Engineer: The surface our nanobody covers is a patch of helices and connecting loop on a DUF5615 domain-containing protein from Actinomycetota.

The target sequence: MKLLLDENLSPTLSRFLIEDGHDVVHVRDRGLASATDDVVLALAAAEGRVLISADTDFGTLLARSGASEPSVVLIRRAGGRRASLQARLLIANLPVVQDELAEGAVVVLGEKTIRIRQLPI

The starting nanobody: EVQLLESGGGEVQPGGSLRLSCAASGFTISDDVMSWYRQAPGKQREWVSHINRRGRTAYAESVKGRFTISRDNAKNTLYLQMSSLRAEDTAVYYCARFEGTGEEGVIVWGQGTLVTVKP

Modelled complex:
Amino acid sequence: MKLLLDENLSPTLSRFLIEDGHDVVHVRDRGLASATDDVVLALAAAEGRVLISADTDFGTLLARSGASEPSVVLIRRAGGRRASLQARLLIANLPVVQDELAEGAVVVLGEKTIRIRQLPI
Amino acid sequence: EVQLLESGGGEVQPGGSLRLSCAASGFTISDDVMSWYRQAPGKQREWVSHINRRGRTAYAESVKGRFTISRDNAKNTLYLQMSSLRAEDTAVYYCARFEGTGEEGVIVWGQGTLVTVKP
């Protein structure tokens, strides 16, 4: 999948996901490491990428704007903050929700839960 | 009003060169991250290059060594110098501004300029 990682996720997570065959960009790779959340959303949409983040503010922004893109995956409490454990969670669950993400969705991944809301929300 | 106007596109033979320009108005280009994107027919828009506020540049692997991004702050103009052009470089090229401030942090796009590299 084409993915964009928010600044609060480690570049090490990018490496794990690239090794799993994803097309991964981190916001710092675009010179946008200190960009606001709305610019990060716009970047994901401009490049046709699913945004990966640990920050719940993206859901609120999408709800307020009524946008149908980009799709967002929110990681909640998953394996603490270790990139290898976050990678395992994503690698296991992204295929399960791939069709929803392709059509426009916010997906919240917990350790044992998947919550899906179709965009716009 | 913020506006971006691209120019300099055209037809070129493989191995040829073009320089694209993006005239900016309504903001100072050195205050934002400025980027070039391109979109080939039937494909998704792809990032080509950016120049950040400090003047540091980055390039997609497919264009490294062949393309150079630069800006002229006095003319408020962004450039993309393209050389050693290939058929796969055929696309509409867009100038983009990424504003990272406040509630209005939005990407502004130009209208695009077509580059055609003959097969």
């Amino acid at each position: 999948m084409k993915l964009l990682l928010d600044e609060n996720l480690s570049p090490t997570l990018s490496r794990f996901l690239i090794e799993d065959g994803h097309d991964v960009v981190h916001v710092r790779d675009r010179g946008l490491a200190s960009a606001t959340d709305d610019v990060v959303l716009a970047l994901a949409a401009a490049e046709g990428r699913v945004l990966i983040s640990a920050d719940t503010d993206f859901g609120t922004l999408l709800a307020r704007s009524g946008a149908s893109e980009p799709s967002v995956v929110l990681i909640r409490r998953a394996g603490g903050r270790r990139a290898s454990l976050q990678a395992r969670l994503l690698i296991a669950n992204l295929p399960v929700v791939q069709d929803e993400l392709a059509e426009g969705a916010v997906v919240v991944l917990g350790e044992k839960t998947i919550r899906i809301r179709q965009l716009p929300i | 009003e913020v506006q971006l106007l691209e120019s300099g596109g055209g037809e070129v033979q493989p191995g040829g060169s073009l320089r694209l320009s993006c005239a900016a108005s309504g903001f100072t280009i050195s205050d934002d991250v400025m980027s070039w994107y391109r979109q080939a027919p039937g494909k998704q828009r792809e990032w080509v290059s950016h120049i950040n506020r400090r003047g540091r540049t980055a390039y997609a692997e497919s264009v490294k060594g062949r393309f150079t991004i630069s800006r002229d702050n006095a003319k408020n103009t962004l450039y993309l110098q393209m050389s050693s052009l290939r058929a796969e470089d055929t696309a509409v090229y867009y100038c983009a501004r990424f504003e990272g401030t406040g509630e209005e942090g939005v990407i502004v796009w130009g209208q695009g300029t077509l580059v055609t590299v003959k097969p």

How do they meet?

Analyst: Every structure and outcome here is computed, and none is measured. Numbering is sequential along each chain, with no antibody scheme.

In the binder's CDR loops, V33 rests on target L32, H50 on R30 and G31, F98 on L32 and L43, and I107 on A42. From the framework, W47 lies against target R30, while Y37 and Q44 hydrogen-bond to target E47 and K2, respectively.

Engineer: The start is our running best. How does G105L fare against it?

Analyst: It is predicted to fare far worse. Binder G105, in CDR3, has no steady target contact, yet with leucine the nanobody cannot be confidently placed. Lost contacts don't explain this; the loop may need glycine's small size or backbone freedom.

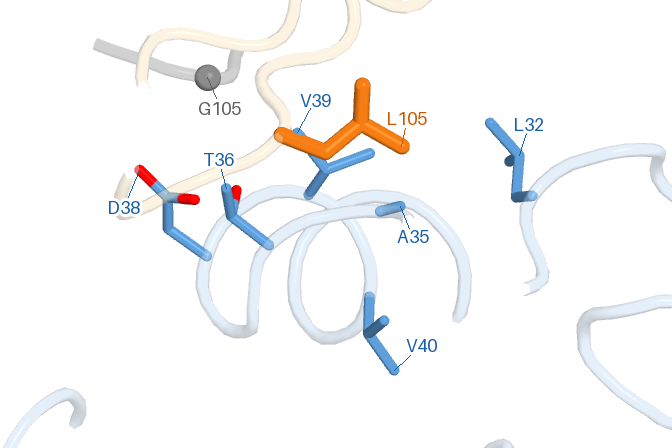
G105L overlaid on the earlier pose near target D38 and V39, with the old side chain gray, the new one orange and target residues blue. In every panel, a dashed line is a polar contact in that particular model; a bond that most other predictions lack is treated as absent in the text.

Engineer: Is the binder improved by H50D?

Analyst: It appears not; predicted binding worsens sharply. The CDR2 histidine lies against target R30 and G31, whereas aspartate yields no reliable pose. A negative charge might seem suited to arginine, but it probably cannot replace the ring's packing, and target D29 may repel it.

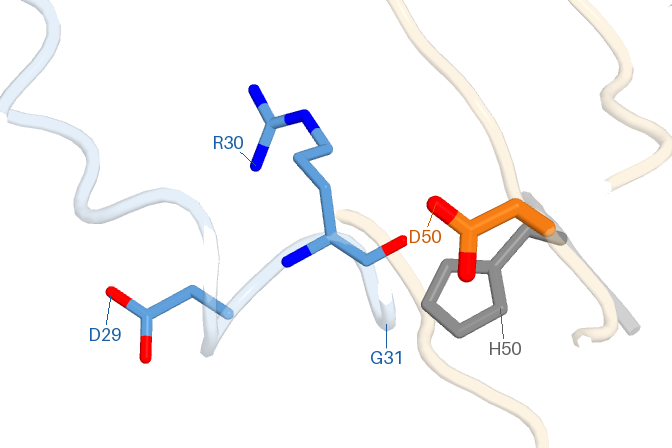
H50D beside target D29, R30 and G31.

Engineer: True or false: G100M would boost affinity.

Analyst: True, predicted affinity goes up. Glycine at this CDR3 position only grazes target T36 and V39, while methionine settles against L32, S34 and A35. Its flexible, nonpolar chain plausibly covers loop surface that glycine leaves bare. This becomes the running best.

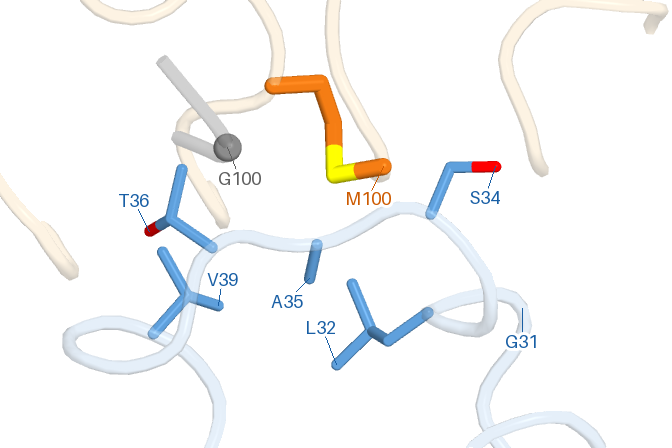
G100M beside target L32, S34 and A35.

Engineer: Does V106E/I107L make a better or a worse binder?

Analyst: A much worse one, by prediction. In CDR3, V106 sits on target D38 and V39, and I107 on A42; the variant has no dependable placement. Glutamate beside the acidic D38 is a likely problem, though this trial cannot separate the changes.

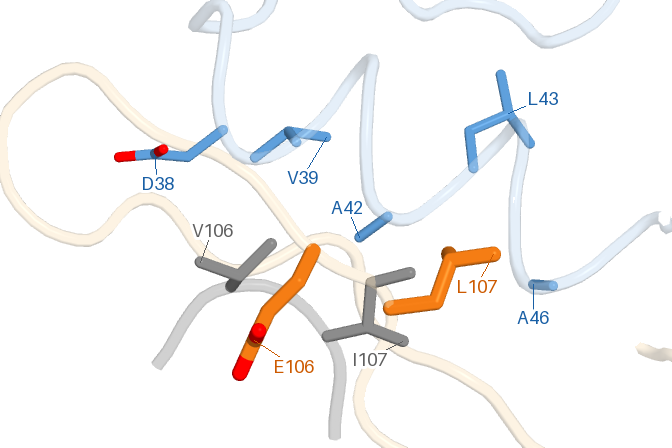
V106E/I107L overlaid on the earlier pose near target D38, V39 and A42.

Engineer: Is I107M affinity-enhancing, affinity-reducing or neutral?

Analyst: Strongly affinity-reducing, as modelled. Isoleucine meets target A42, and with methionine the docking becomes uncertain. In this version of the binder, the stiffer, branched side chain may seat better on the helix.

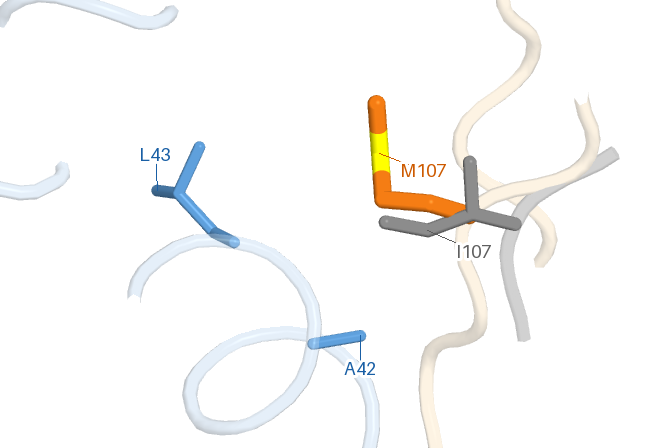
I107M overlaid on the earlier pose near target A42 and L43.

Engineer: Does F98L/M100K/V106E hold on as well as the running best?

Analyst: No, its predicted hold is far weaker. Binder F98 covers target L32, V39 and L43, M100 covers the loop, and V106 meets D38 and V39. No convincing pose remains. Shrinking the aromatic residue and adding charges probably spoils a largely nonpolar interface, but no single change can be blamed.

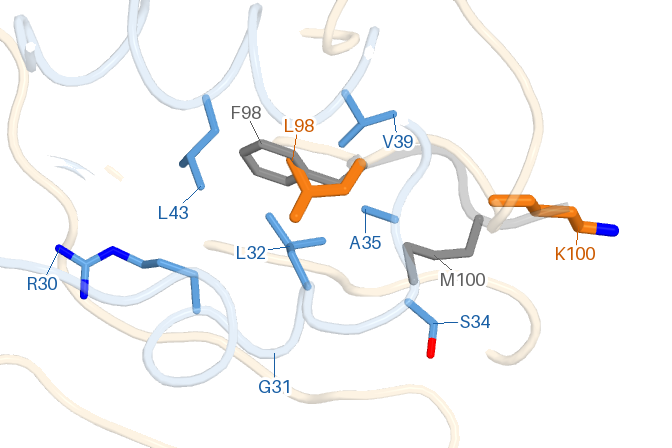
F98L and M100K overlaid on the earlier pose near target L32, A35, V39 and L43.

Engineer: How does V33E/H50V/V106F fare?

Analyst: Far worse in the prediction. V33, in CDR1, touches target L32, V106 sits on the helix, and in the running best H50 hydrogen-bonds to the backbone of target R30. The variant finds no clear seat. Valine's side chain cannot make that bond, and the added charge and bulk may also hurt.

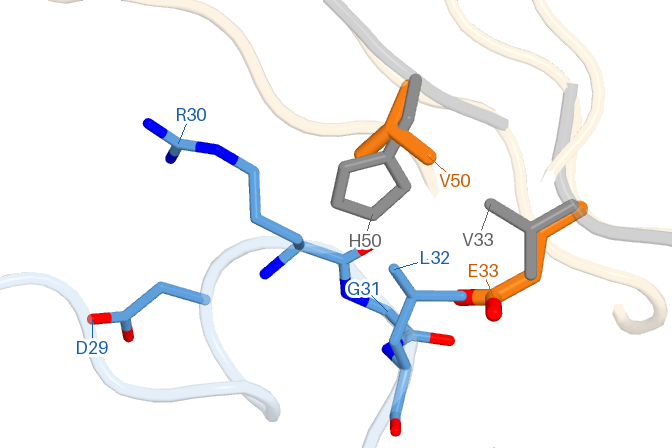
V33E and H50V overlaid on the earlier pose near target R30, G31 and L32.

Engineer: Does I107Y improve the binder?

Analyst: It appears not; computed binding is much worse. Isoleucine's contact with target A42 gives way to an uncertain pose. A large ring with a polar tip may fit poorly against this part of the helix.

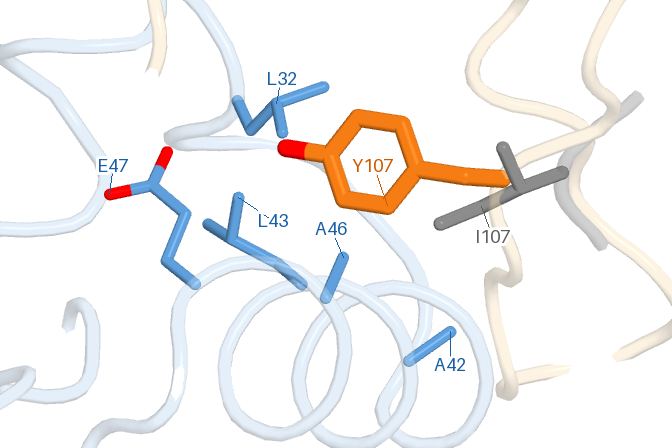
I107Y overlaid on the earlier pose near target A42, L43 and A46.

Engineer: True or false: H50S/V106I would raise affinity.

Analyst: False; expected affinity falls steeply, with no trustworthy pose. Serine may be too short to reproduce histidine's packing and hydrogen bond at target R30, while isoleucine may crowd target D38 and V39. Either change could be responsible.

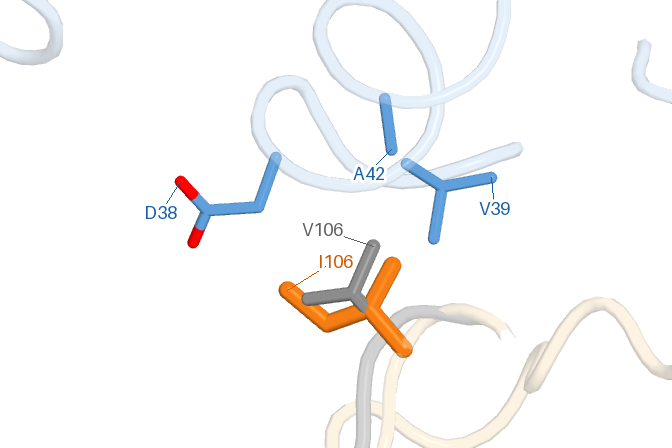
V106I beside target D38, V39 and A42.

Engineer: Is V33Y/H50R a better or a worse binder?

Analyst: A far worse one, as predicted. Valine and histidine together cover target R30 through L32, but their larger replacements leave the complex unresolved. Tyrosine may be too bulky, and arginine may be repelled by target R30.

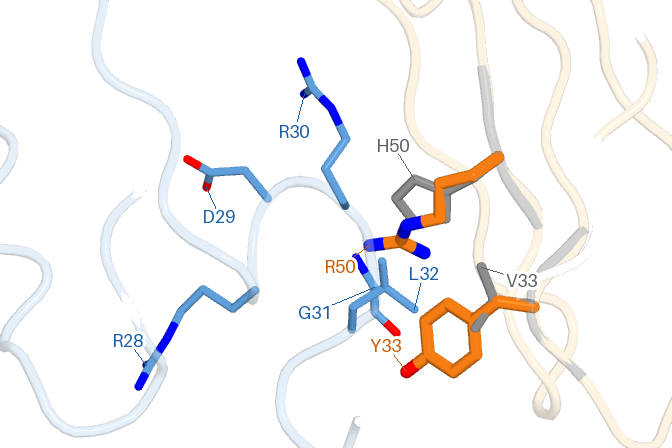
V33Y/H50R overlaid on the earlier pose near target R28 through L32.

Engineer: How would you categorise T28I/E103G?

Analyst: Affinity-enhancing in the prediction, so both changes join the running best. Neither binder position, 28 in CDR1 or 103 in CDR3, touches the target consistently before or after, so contacts don't explain the gain. Glycine might help CDR3 bend, but that is conjecture, and neither change is isolated.

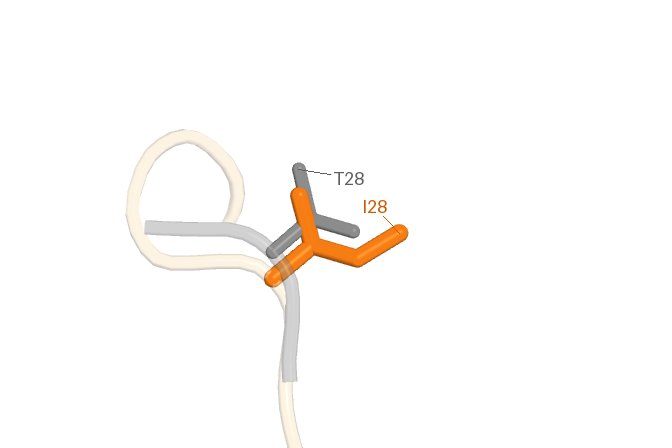
T28I, with no target residue close enough to be drawn.

Engineer: Does H50Y/A58G/I107M still hold on as well?

Analyst: Yes, and it is predicted to hold even better. Y50 gives up histidine's backbone hydrogen bond but spreads over target D29 as well as R30 and G31. M107 keeps target A42 and reaches A46, one helical turn along. Binder position 58, in CDR2, has no steady contact either way.

Broader packing may explain the gain, but I107M alone fares badly in the earlier background, so its effect seems to depend on other residues. All three changes carry forward together.

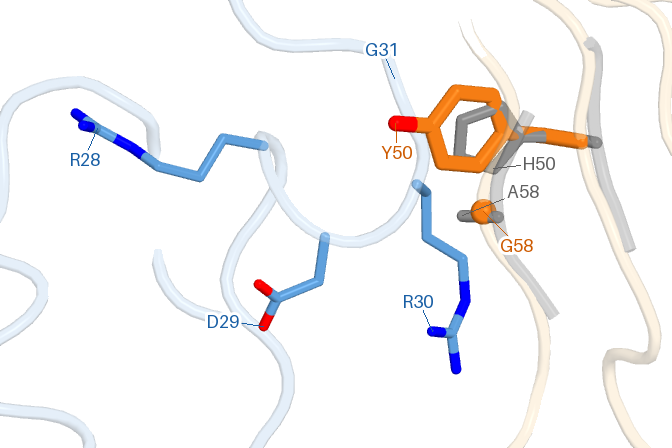
H50Y and A58G with target D29, R30 and G31.

Engineer: How does Y50H/F98L compare with that running best?

Analyst: It is predicted to fare far worse, and the nanobody shifts to a different site. Position 50 leaves target D29 through G31 for P95, and position 98 leaves L32, V39 and L43 for I116. Since histidine serves in earlier designs, losing the F98 ring is the likelier cause, though it is not isolated.

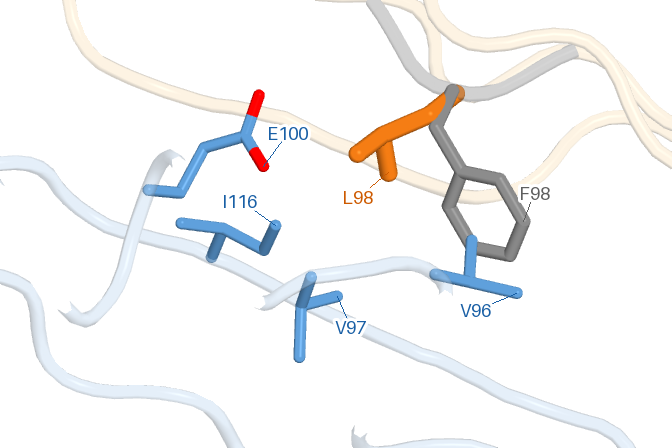
F98L near target V96, E100 and I116, with the old binder overlaid on the new pose.

Engineer: Is the binder improved by M100V?

Analyst: It appears not; modelled binding worsens greatly. Methionine here spans target L32 and A35, while valine retains only A35. Both are nonpolar, so the shorter reach is the probable cost.

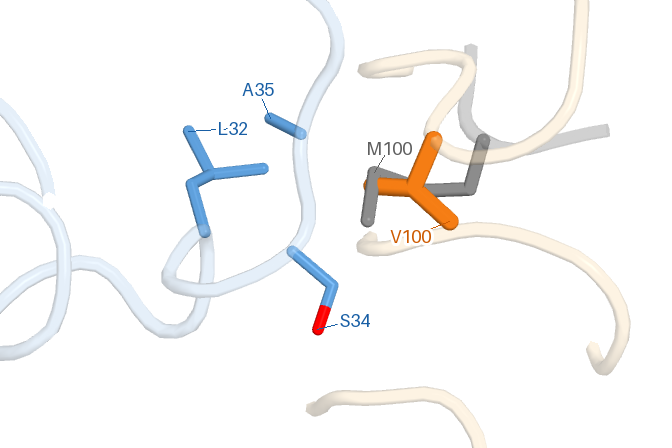
M100V beside target L32, S34 and A35.

Engineer: True or false: V33I would boost affinity.

Analyst: False; predicted affinity drops a long way. Valine rests on target L32, and with just one more carbon the binder has no assured placement. That suggests very little spare room.

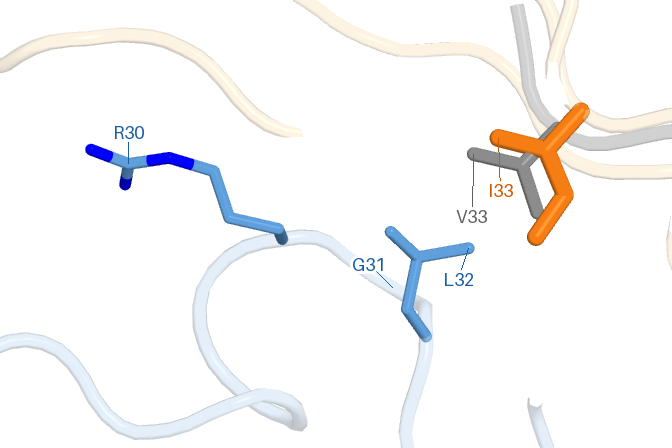
V33I beside target R30, G31 and L32.

Engineer: Does V33E/Y50W/V106L give a better or a worse binder?

Analyst: A much worse one, as computed. The old residues meet target L32, the D29 to G31 stretch, and D38 and V39, respectively; the new set gives no credible pose. Charge against leucine, a larger ring and a longer chain at the helix could each contribute.

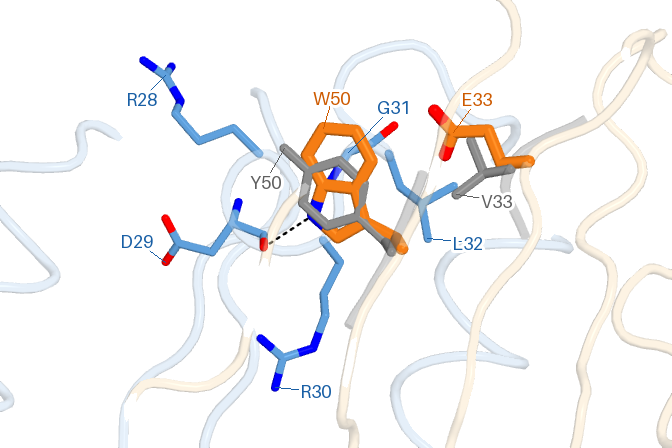
V33E and Y50W beside target R28 through L32.

Engineer: Is E99W/M107F enhancing, reducing or neutral?

Analyst: Strongly affinity-reducing, by prediction. Position 99 in CDR3 only brushes target V39 with either side chain, and F107 meets target A42 and A46 just as methionine does. The contacts don't account for the loss.

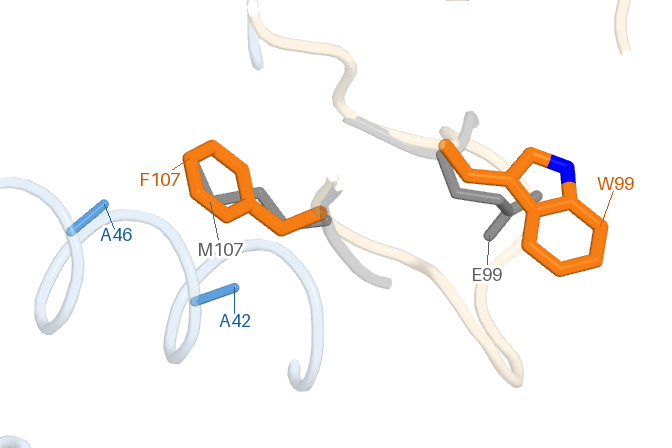
E99W/M107F with target A42 and A46.

Engineer: Does Y50I/F98K/E99Q hold on as well as the running best?

Analyst: No, its modelled hold is far weaker, and it sits elsewhere. I50 meets target V96 instead of D29 through G31, and Q99 has no steady partner. K98 leaves the nonpolar patch, hydrogen-bonds to the backbone of target V96, lies against E100 and I116, and forms a salt bridge with E100. These new contacts apparently cannot make up for the lost packing.

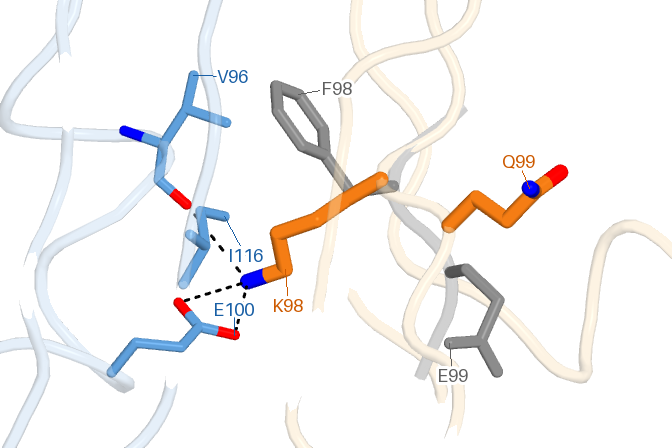
F98K and E99Q with target V96, E100 and I116, the old binder overlaid on the new pose.

Engineer: How does M100F fare?

Analyst: Far worse, according to the prediction. Phenylalanine keeps methionine's partners, target L32 and A35, and adds S34, so contacts alone don't explain it. A rigid ring may follow this loop less comfortably than a flexible chain.

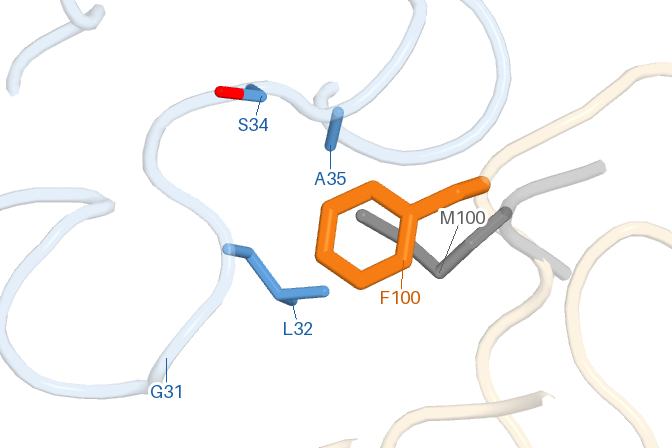
M100F beside target L32, S34 and A35.

Engineer: Which design is best overall?

Analyst: The one carrying T28I/H50Y/A58G/G100M/E103G/I107M. It is predicted to be far better than the start, with moderate confidence in its interface.

Its sequence: EVQLLESGGGEVQPGGSLRLSCAASGFIISDDVMSWYRQAPGKQREWVSYINRRGRTGYAESVKGRFTISRDNAKNTLYLQMSSLRAEDTAVYYCARFEMTGGEGVMVWGQGTLVTVKP

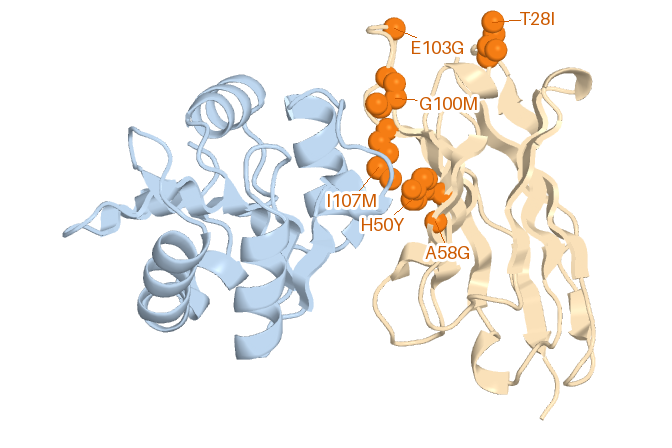
The whole final complex, with the target pale blue, the binder pale orange and side chains that differ from the start as orange spheres.

Engineer: What does this target want from a binder?

Analyst: The predictions favor closely fitted, mostly nonpolar packing. Around target L32, they favor a small valine at binder position 33, an aromatic F98 that also spans V39 and L43, and a long, flexible M100. Binder V106 covers target D38 and V39. Position 50 suits histidine or tyrosine against target R30 and G31, with the best design combining Y50, G58 and an M107 that reaches target A42 and A46.

The framework contributes too, though no trial varies it: Y37 and Q44 supply hydrogen bonds, while W47 and W109 rest on target R30 and A46. Away from the contacts, the predictions favor keeping G105 and the I28/G103 pair.

They disfavor extra bulk at 33, valine or phenylalanine at 100, and the variants with rings at 107. Every variant that puts a charged residue at 33, 50, 98, 100 or 106 also fares far worse, although most of those carry several changes at once.